The target is large ribosomal subunit protein uL23 from Planctomycetota.

Target sequence: MRDPRQIVLRPLLNEKGELLKQRVRAYPFEVAVSATKIEIRNAIEQIFDNVKVVAVRTMMRKGKMRRLRYKTGRTRHWKRALVFLSPDSTIDM

Starting binder: SEAEEAEAMFIRAANALSSSFLRRLVRRIYREYLEATDPEVRRQILEDAREVFDELREYDEGDDDDEEDQ

The two are predicted to dock like this:
């Protein structure tokens, strides 16, 4: 089983993330591109104490085009997840 | 009226989603809107709802095995 921190990479802390958290108890994260919804659920429940995940939704995002000195390249593709928690659970970050 | 427009927005948003779990979330926000008595709170729920529903549609792929219909 992979290290949970290699599956769940970072929280996405922005205004839309706050609305999702407030209105639907969904927490957005950047996750490993290869991560499955099951791996994400297990990772979140291992990283955070007393958390029950009720659903996971994912979406793939394209990397950004960047100019680096003599070349242009696309940054890494990344995967985004919404992790929905039970009413009894919260993630404090 | 605002109430009629809000009702139409919530109904349309729920009907646009394939996931039963996501539709239940839309209906929950609508219930919160109906239960709010302060006009400022009602307006804030509507503003928040519009953005939340747009975001949820990005993740709407219907129901699958790891969603629990509770």
């Amino acid at each position: 089983m992979r290290d949970p921190r290699q599956i769940v990479l970072r929280p996405l802390l922005n205004e839309k993330g706050e609305l999702l958290k407030q209105r639907v108890r969904a927490y957005p994260f950047e996750v490993a591109v290869s991560a499955t919804k099951i791996e994400i659920r297990n990772a979140i429940e291992q990283i955070f104490d007393n958390v029950k995940v009720v659903a996971v939704r994912t979406m793939m995002r394209k990397g950004k085009m960047r100019r680096l000195r003599y070349k242009t390249g696309r940054t890494r593709h990344w995967k985004r997840a919404l992790v929905f928690l039970s009413p009894d659970s919260t993630i404090d970050m | 009226s605002e109430a009629e427009e809000a009702e139409a927005m919530f109904i349309r948003a729920a009907n646009a989603l394939s996931s039963s779990f996501l539709r239940r979330l839309v209906r929950r926000i609508y219930r919160e809107y109906l239960e709010a008595t302060d006009p400022e709170v009602r307006r804030q729920i509507l503003e928040d709802a519009r953005e939340v529903f747009d975001e949820l549609r990005e993740y709407d792929e219907g129901d699958d095995d790891d969603e629990e219909d509770q």

All structures and binding outcomes here are computed, and none has been tested by experiment.

## Mutant 1

Problem: Binder Asp66 rests against target Lys37, while Glu68 grazes target Arg41 and Val54. What does p.Asp66Ile + p.Glu68Phe do?

Solution: Computed binding goes up, making this the current lead. Ile66 keeps the Lys37 contact. Phe68 lies against target Ile38, Arg41 and Val53 through Val56, with a backbone hydrogen bond to Val54. Covering this largely nonpolar patch may help.

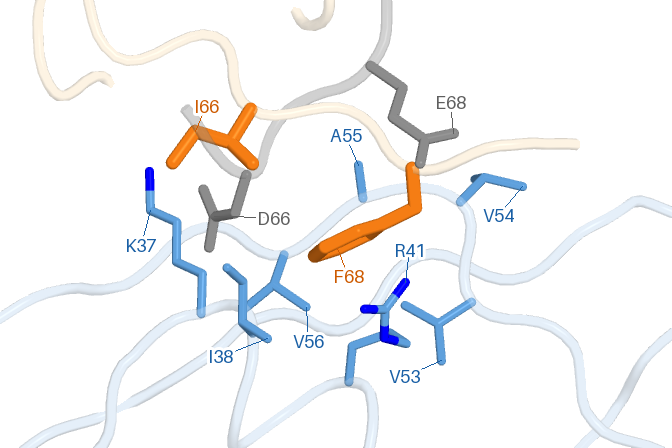
p.Asp66Ile + p.Glu68Phe near target Lys37, Ile38 and Val54, with old side chains gray, new ones orange and target residues blue. Here and below, any dashes link polar atoms that lie close in one sampled model; some don't hold up in repeat predictions, and the text doesn't count them.

## Mutant 2

Problem: Binder Ser19 brushes target Arg57, Glu51 and Val52 touch target Leu19, and Phe68 covers its patch. How does p.Ser19Trp + p.Glu51Tyr + p.Val52Trp + p.Phe68Leu fare?

Solution: The predicted loss is large, and no reliable pose emerges. Three bulky rings may crowd the interface.

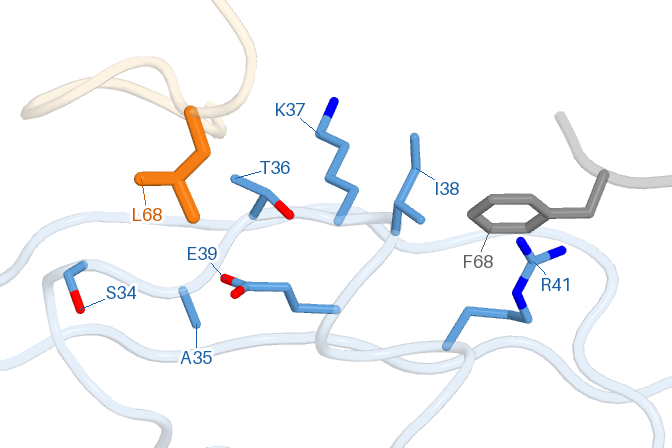
p.Phe68Leu overlaid on the earlier pose, near target Lys37, Ile38 and Arg41.

## Mutant 3

Problem: Binder Arg28 sits near target Arg25, Asp48 salt-bridges target Arg23, Val52 touches target Leu19 and Arg23, and Leu56 meets target Phe84. What follows p.Arg28Gln + p.Asp48Gln + p.Val52Ile + p.Leu56Lys?

Solution: Computed binding falls sharply, leaving the placement uncertain. Removing a salt bridge and putting charge beside Phe84 are plausible causes.

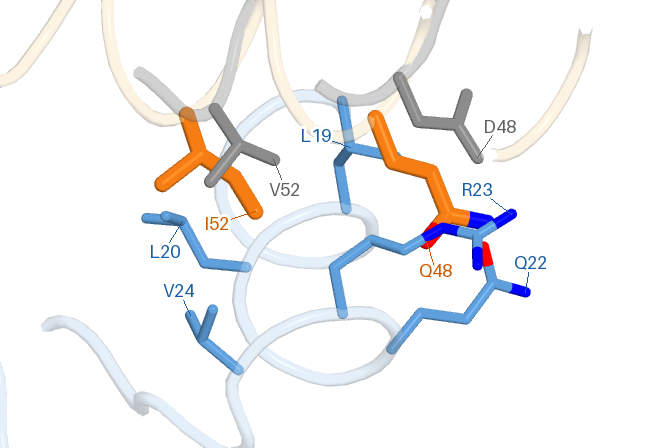
p.Asp48Gln + p.Val52Ile overlaid on the earlier pose, near target Leu19 and Arg23.

## Mutant 4

Problem: Binder Asp48 pairs with target Arg23, and Ile66 touches target Lys37. What about p.Asp48Val + p.Ile66Trp?

Solution: This is a predicted loss. Trp66 adds target Ile38, but Val48 cannot form the salt bridge, and binder Val52 leaves target Leu19 and Arg23. The missing charge pair may loosen this region.

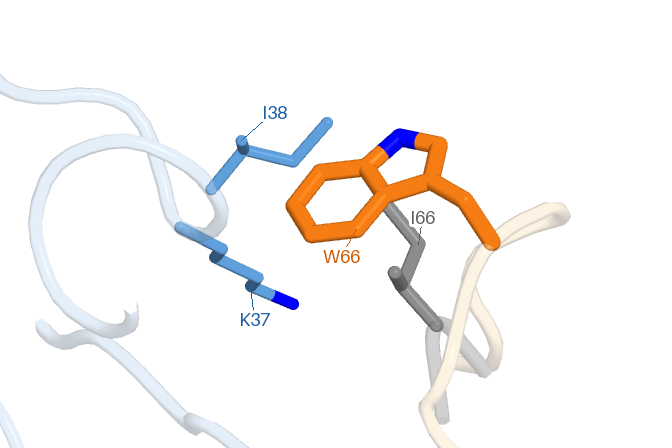
p.Ile66Trp beside target Lys37 and Ile38.

## Mutant 5

Problem: Binder Tyr30 and Leu46 lack steady contacts, Glu51 touches target Leu19, and Phe68 covers the patch around target Val54. What does p.Tyr30Phe + p.Leu46Val + p.Glu51Ile + p.Phe68Glu do?

Solution: Computed binding holds about level, and the lead stays. Ile51 keeps Leu19 and binder Ile66 gains target Ile38, but Glu68 has no lasting contact. The Phe68 ring is apparently dispensable in this combination.

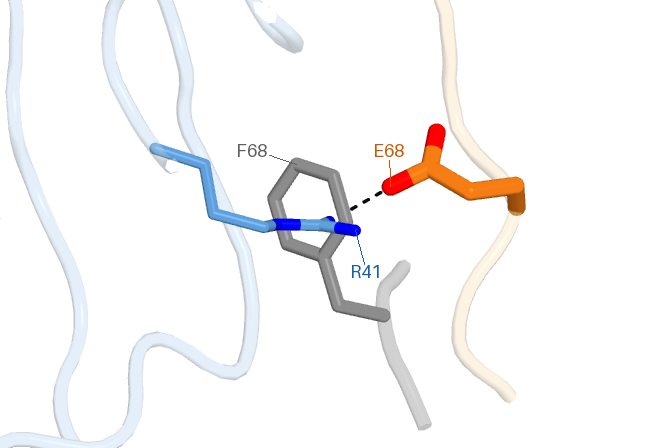
p.Phe68Glu near target Arg41, with the old binder overlaid.

## Mutant 6

Problem: Binder Leu25 touches target Val24 and Phe84, and Ile66 target Lys37. Binder Glu55 salt-bridges target Lys16 and Arg80, and Tyr59 hydrogen-bonds to Arg80. How does p.Leu25Glu + p.Glu55Val + p.Tyr59Phe + p.Ile66Glu compare?

Solution: Little change is predicted, so nothing is kept. Both new glutamates only skim the target. Val55 and Phe59 retain packing but lose their bonds to Arg80, which binder Glu58 now salt-bridges, perhaps compensating.

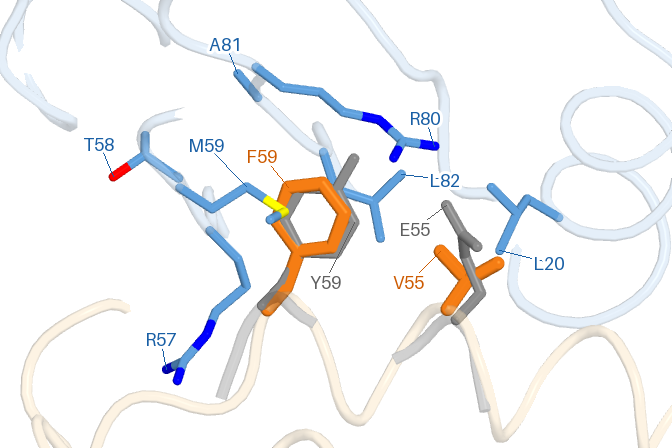
p.Glu55Val + p.Tyr59Phe near target Leu20, Arg80 and Leu82.

## Mutant 7

Problem: Binder Glu51, Leu56 and Gln70 touch target Leu19, Phe84 and Val54 respectively, while Asp64 makes backbone hydrogen bonds with target Lys37 and Arg57. What follows p.Glu51Gln + p.Leu56Asn + p.Asp64Gln + p.Gln70Trp?

Solution: A large predicted loss, with no trustworthy pose. As in mutant 3, Leu56 turns polar, which may disturb nonpolar packing.

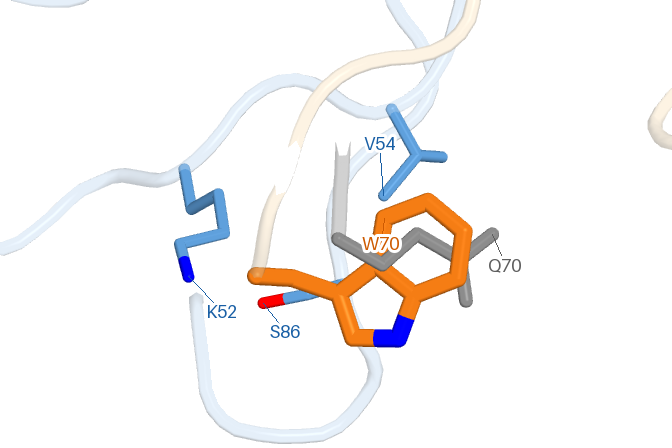
p.Gln70Trp near target Lys52, Val54 and Ser86.

## Mutant 8

Problem: Binder Leu25 touches target Val24 and Phe84. Tyr59 lies against target Arg57 through Met59 and Arg80 through Leu82. What does p.Leu25Gln + p.Tyr59Phe do?

Solution: A predicted gain makes this the current lead. Gln25 keeps Val24, and Phe59 keeps its packing without the hydrogen bonds. Binder Arg28 newly engages target Val24, and Ile29 reaches target Arg23, so their helix may sit more snugly.

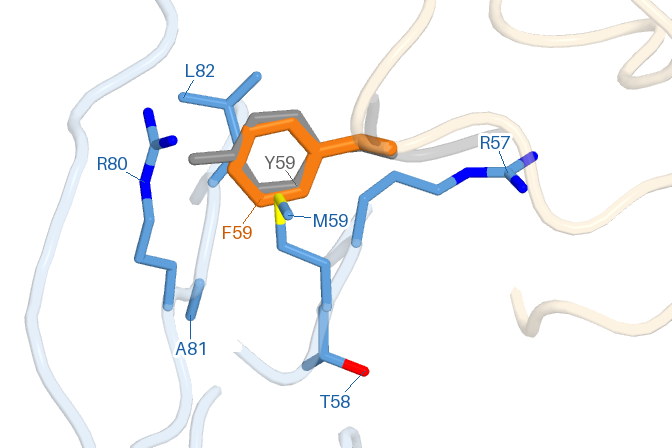
p.Tyr59Phe among target Arg57, Met59, Arg80 and Leu82.

## Mutant 9

Problem: Binder Gln25 touches target Val24, while Glu61 salt-bridges target Lys37 and hydrogen-bonds to target Thr58. What about p.Gln25Val + p.Glu61Trp?

Solution: Computed binding goes down. Val25 keeps Val24, but Trp61 finds no steady partner, and binder Arg28 and Ile29 lose packing. Giving up Glu61's polar bonds probably contributes.

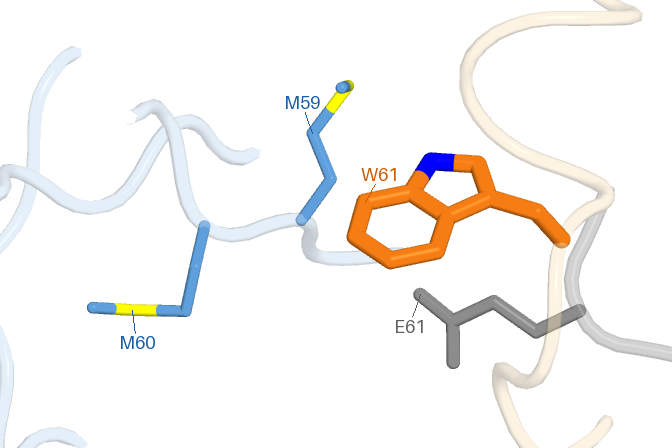
p.Glu61Trp near target Met59 and Met60, with the old binder overlaid.

## Mutant 10

Problem: Neither Ser18 nor Asp63, both in binder loops, steadily touches the target. Does p.Ser18Arg + p.Asp63Gly matter?

Solution: Predicted binding is essentially unchanged, and the lead stands. Neither new residue engages the target, which likely explains the tolerance.

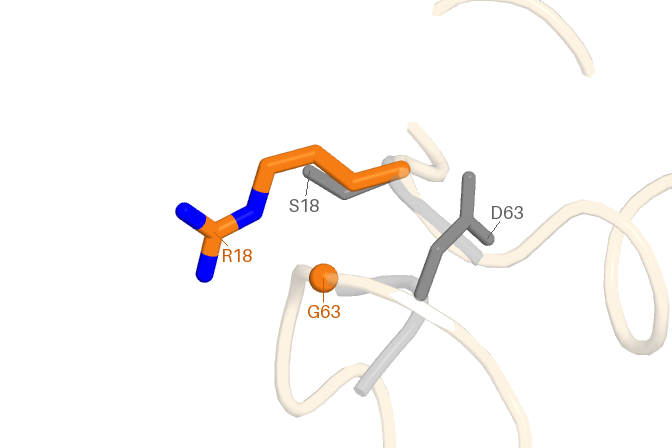
p.Ser18Arg + p.Asp63Gly, with no target residue close enough to draw.

## Mutant 11

Problem: Binder Glu32 salt-bridges target Arg23, and Glu55 target Lys16 and Arg80. Gly62 grazes target Arg57, and Asp63 has no steady partner. What follows p.Glu32Gln + p.Glu55Val + p.Gly62Ala + p.Asp63Gly?

Solution: Computed binding rises, and this becomes the current lead. Gln32 hydrogen-bonds to Arg23's side chain and backbone, Val55 rests on target Lys16 and Leu20, and Ala62 and Gly63 stay free. These contacts may offset the lost salt bridges, though no replacement earns credit alone.

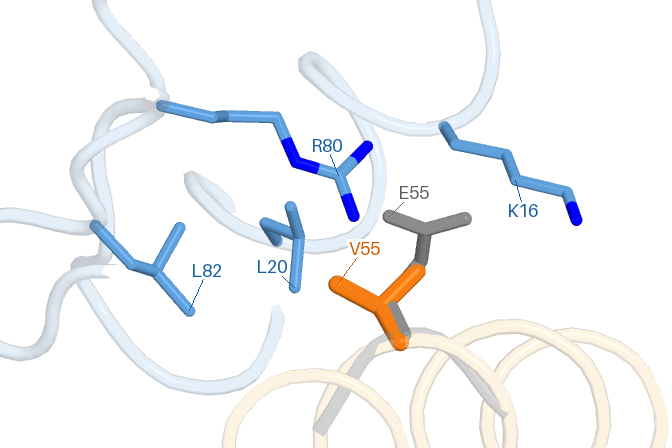
p.Glu55Val near target Lys16, Leu20, Arg80 and Leu82.

## Mutant 12

Problem: Binder Arg28 hydrogen-bonds to target Val24, Ile29 touches target Arg23 and Val24, Phe59 sits by target Leu82, and Glu67 brushes target Val54. How does p.Arg28Gln + p.Ile29Trp + p.Phe59Tyr + p.Glu67Tyr fare?

Solution: The predicted loss is steep, and the pose is unresolved. Tryptophan may be too large for position 29, among other possible causes.

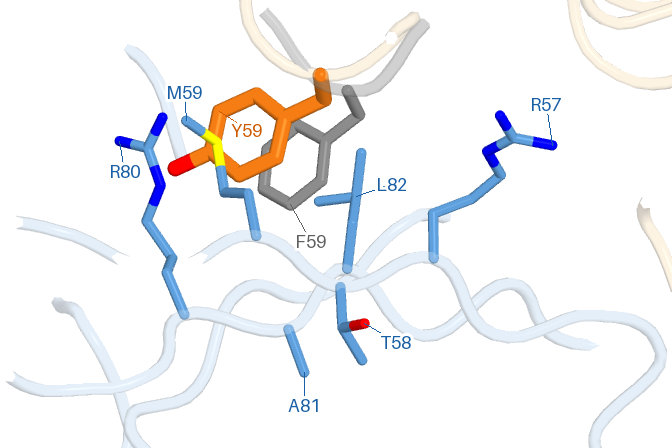
p.Phe59Tyr overlaid on the earlier pose, near target Arg57, Arg80 and Leu82.

## Mutant 13

Problem: Binder Gln25 touches target Val24 and Phe84, Phe59 lies along target Arg57 through Met59, and Asp64 and Ile66 meet target Lys37. What does p.Gln25Met + p.Phe59Tyr + p.Asp64Glu + p.Ile66Glu do?

Solution: Computed binding drops heavily. Tyr59 regains the hydrogen bond to target Arg80 but leaves Thr58. Glu64 lacks Asp64's backbone bond to Arg57, and binder Arg28 and Glu51 each lose a polar contact. These modest shifts hardly explain so large a drop.

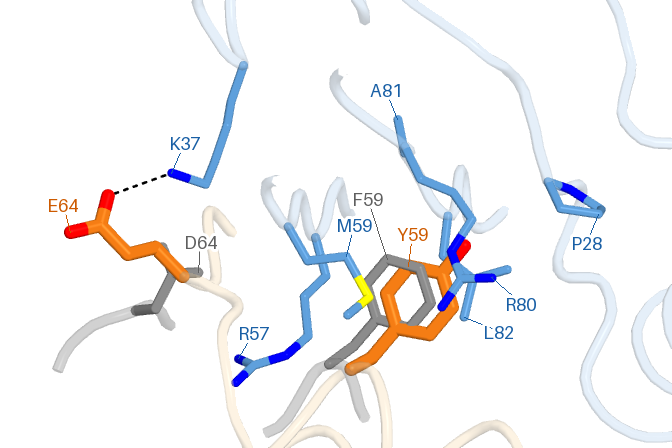
p.Phe59Tyr + p.Asp64Glu near target Lys37, Arg57 and Arg80.

## Mutant 14

Problem: Binder Glu58 salt-bridges target Arg80, which Phe59 also touches. Ile66 meets target Lys37, and Asp69 grazes target Lys52. What about p.Glu58Leu + p.Phe59Met + p.Ile66Arg + p.Asp69Glu?

Solution: The result is a large predicted loss. Leu58 forfeits the salt bridge, and Met59 misses target Arg80 and Ala81. Arg66 gains contacts with target Ile38 and Val56, but releasing Arg80 may cost more.

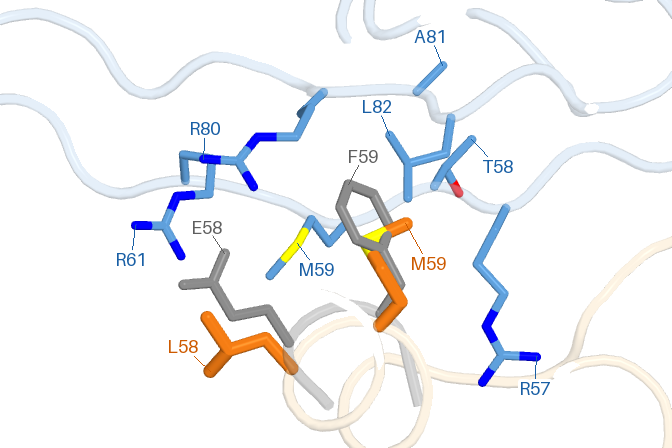
p.Glu58Leu + p.Phe59Met near target Met59, Arg80 and Leu82.

## Mutant 15

Problem: Binder Ile29 touches target Arg23 and Val24, and Glu67 skims target Val54. How does p.Ile29Val + p.Glu67Val compare?

Solution: Computed binding barely moves, and neither replacement is kept. Val29 retains only Arg23, and Val67 remains peripheral, suggesting that the lost Val24 contact is minor.

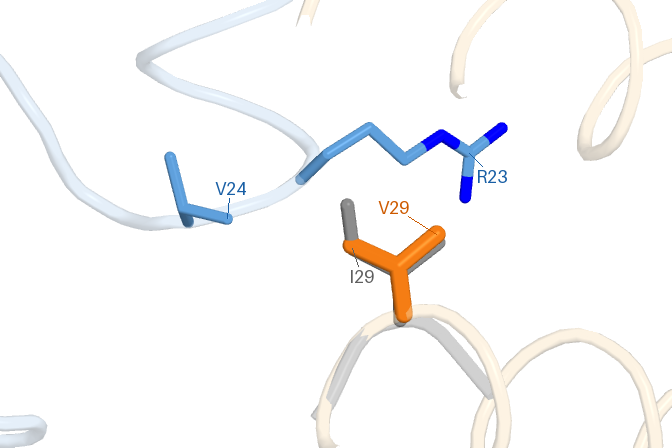
p.Ile29Val beside target Arg23 and Val24.

## Mutant 16

Problem: Binder Gln32 hydrogen-bonds twice to target Arg23, and Asp69 brushes target Lys52. What follows p.Gln32Phe + p.Asp69His?

Solution: Computed binding goes down. Phe32 scarcely reaches Arg23, His69 has no steady contact, and binder Leu22, Arg28 and Glu51 each lose an interaction. The ring's inability to replace glutamine's hydrogen bonds is a likely cause.

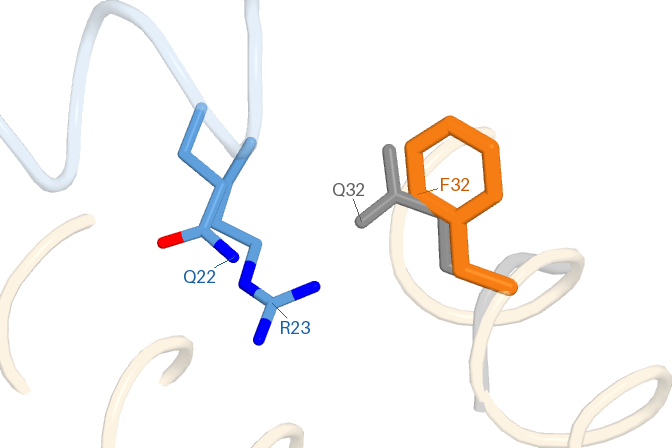
p.Gln32Phe near target Gln22 and Arg23.

## Mutant 17

Problem: Binder Leu22 touches target Arg57, and Asp48 touches target Leu19 and salt-bridges target Arg23. What does p.Leu22Tyr + p.Asp48Leu do?

Solution: It brings a large predicted loss and no dependable pose. Every mutant lacking Asp48 fares worse, which implicates its charge, although it never changes alone.

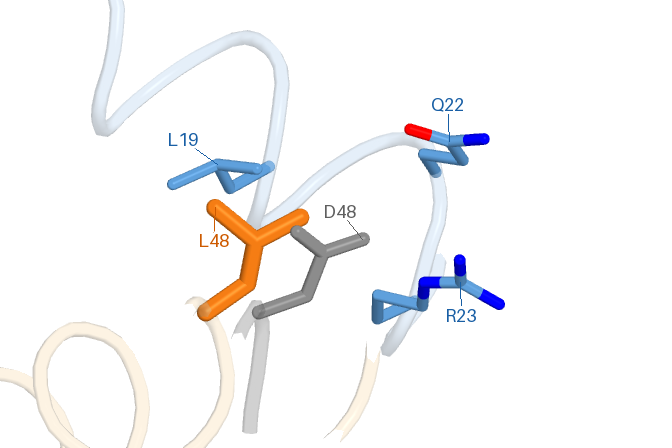
p.Asp48Leu near target Leu19, Gln22 and Arg23.

## What the target wants

The best design is mutant 11, with a confidently modelled interface and a large predicted gain over the start. It carries p.Leu25Gln + p.Glu32Gln + p.Glu55Val + p.Tyr59Phe + p.Gly62Ala + p.Asp63Gly + p.Asp66Ile + p.Glu68Phe.

Final binder: SEAEEAEAMFIRAANALSSSFLRRQVRRIYRQYLEATDPEVRRQILEDAREVFDVLREFDEAGDDIEFDQ

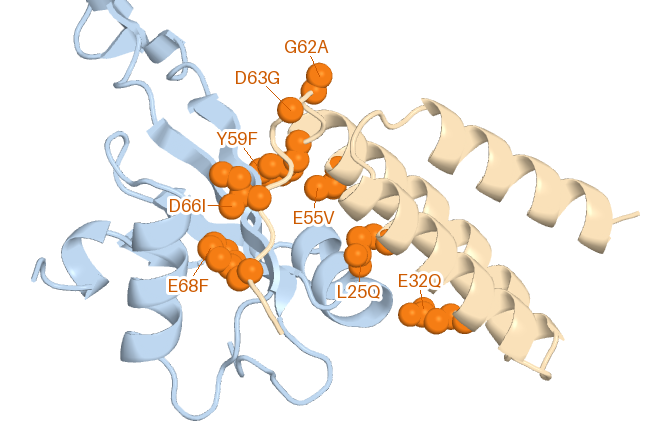
The final complex, with the target pale blue, the binder pale orange and changed side chains as orange spheres.

Because replacements always come in groups, single-position preferences are inferences. On the target's helical side, the predictions favor surrounding Arg23 with an acid at binder position 48 and a hydrogen-bonding glutamine at 32. Compact nonpolar side chains at binder 29, 52 and 55 suit the surface formed by target Leu19, Leu20, Arg23 and Val24.

Along the target's strands, the predictions favor binder Phe59 against Arg57 through Met59 and Arg80 through Leu82, with an acid at binder 58 for target Arg80. Binder Asp64 pairs with target Lys37, and Phe68 covers the patch around target Val54, though one mutant manages without that ring.

The predictions argue against neutralizing binder Asp48, making Leu56 polar, replacing Phe59, or putting bulky rings at binder positions 22, 29, 32, 52 or 61.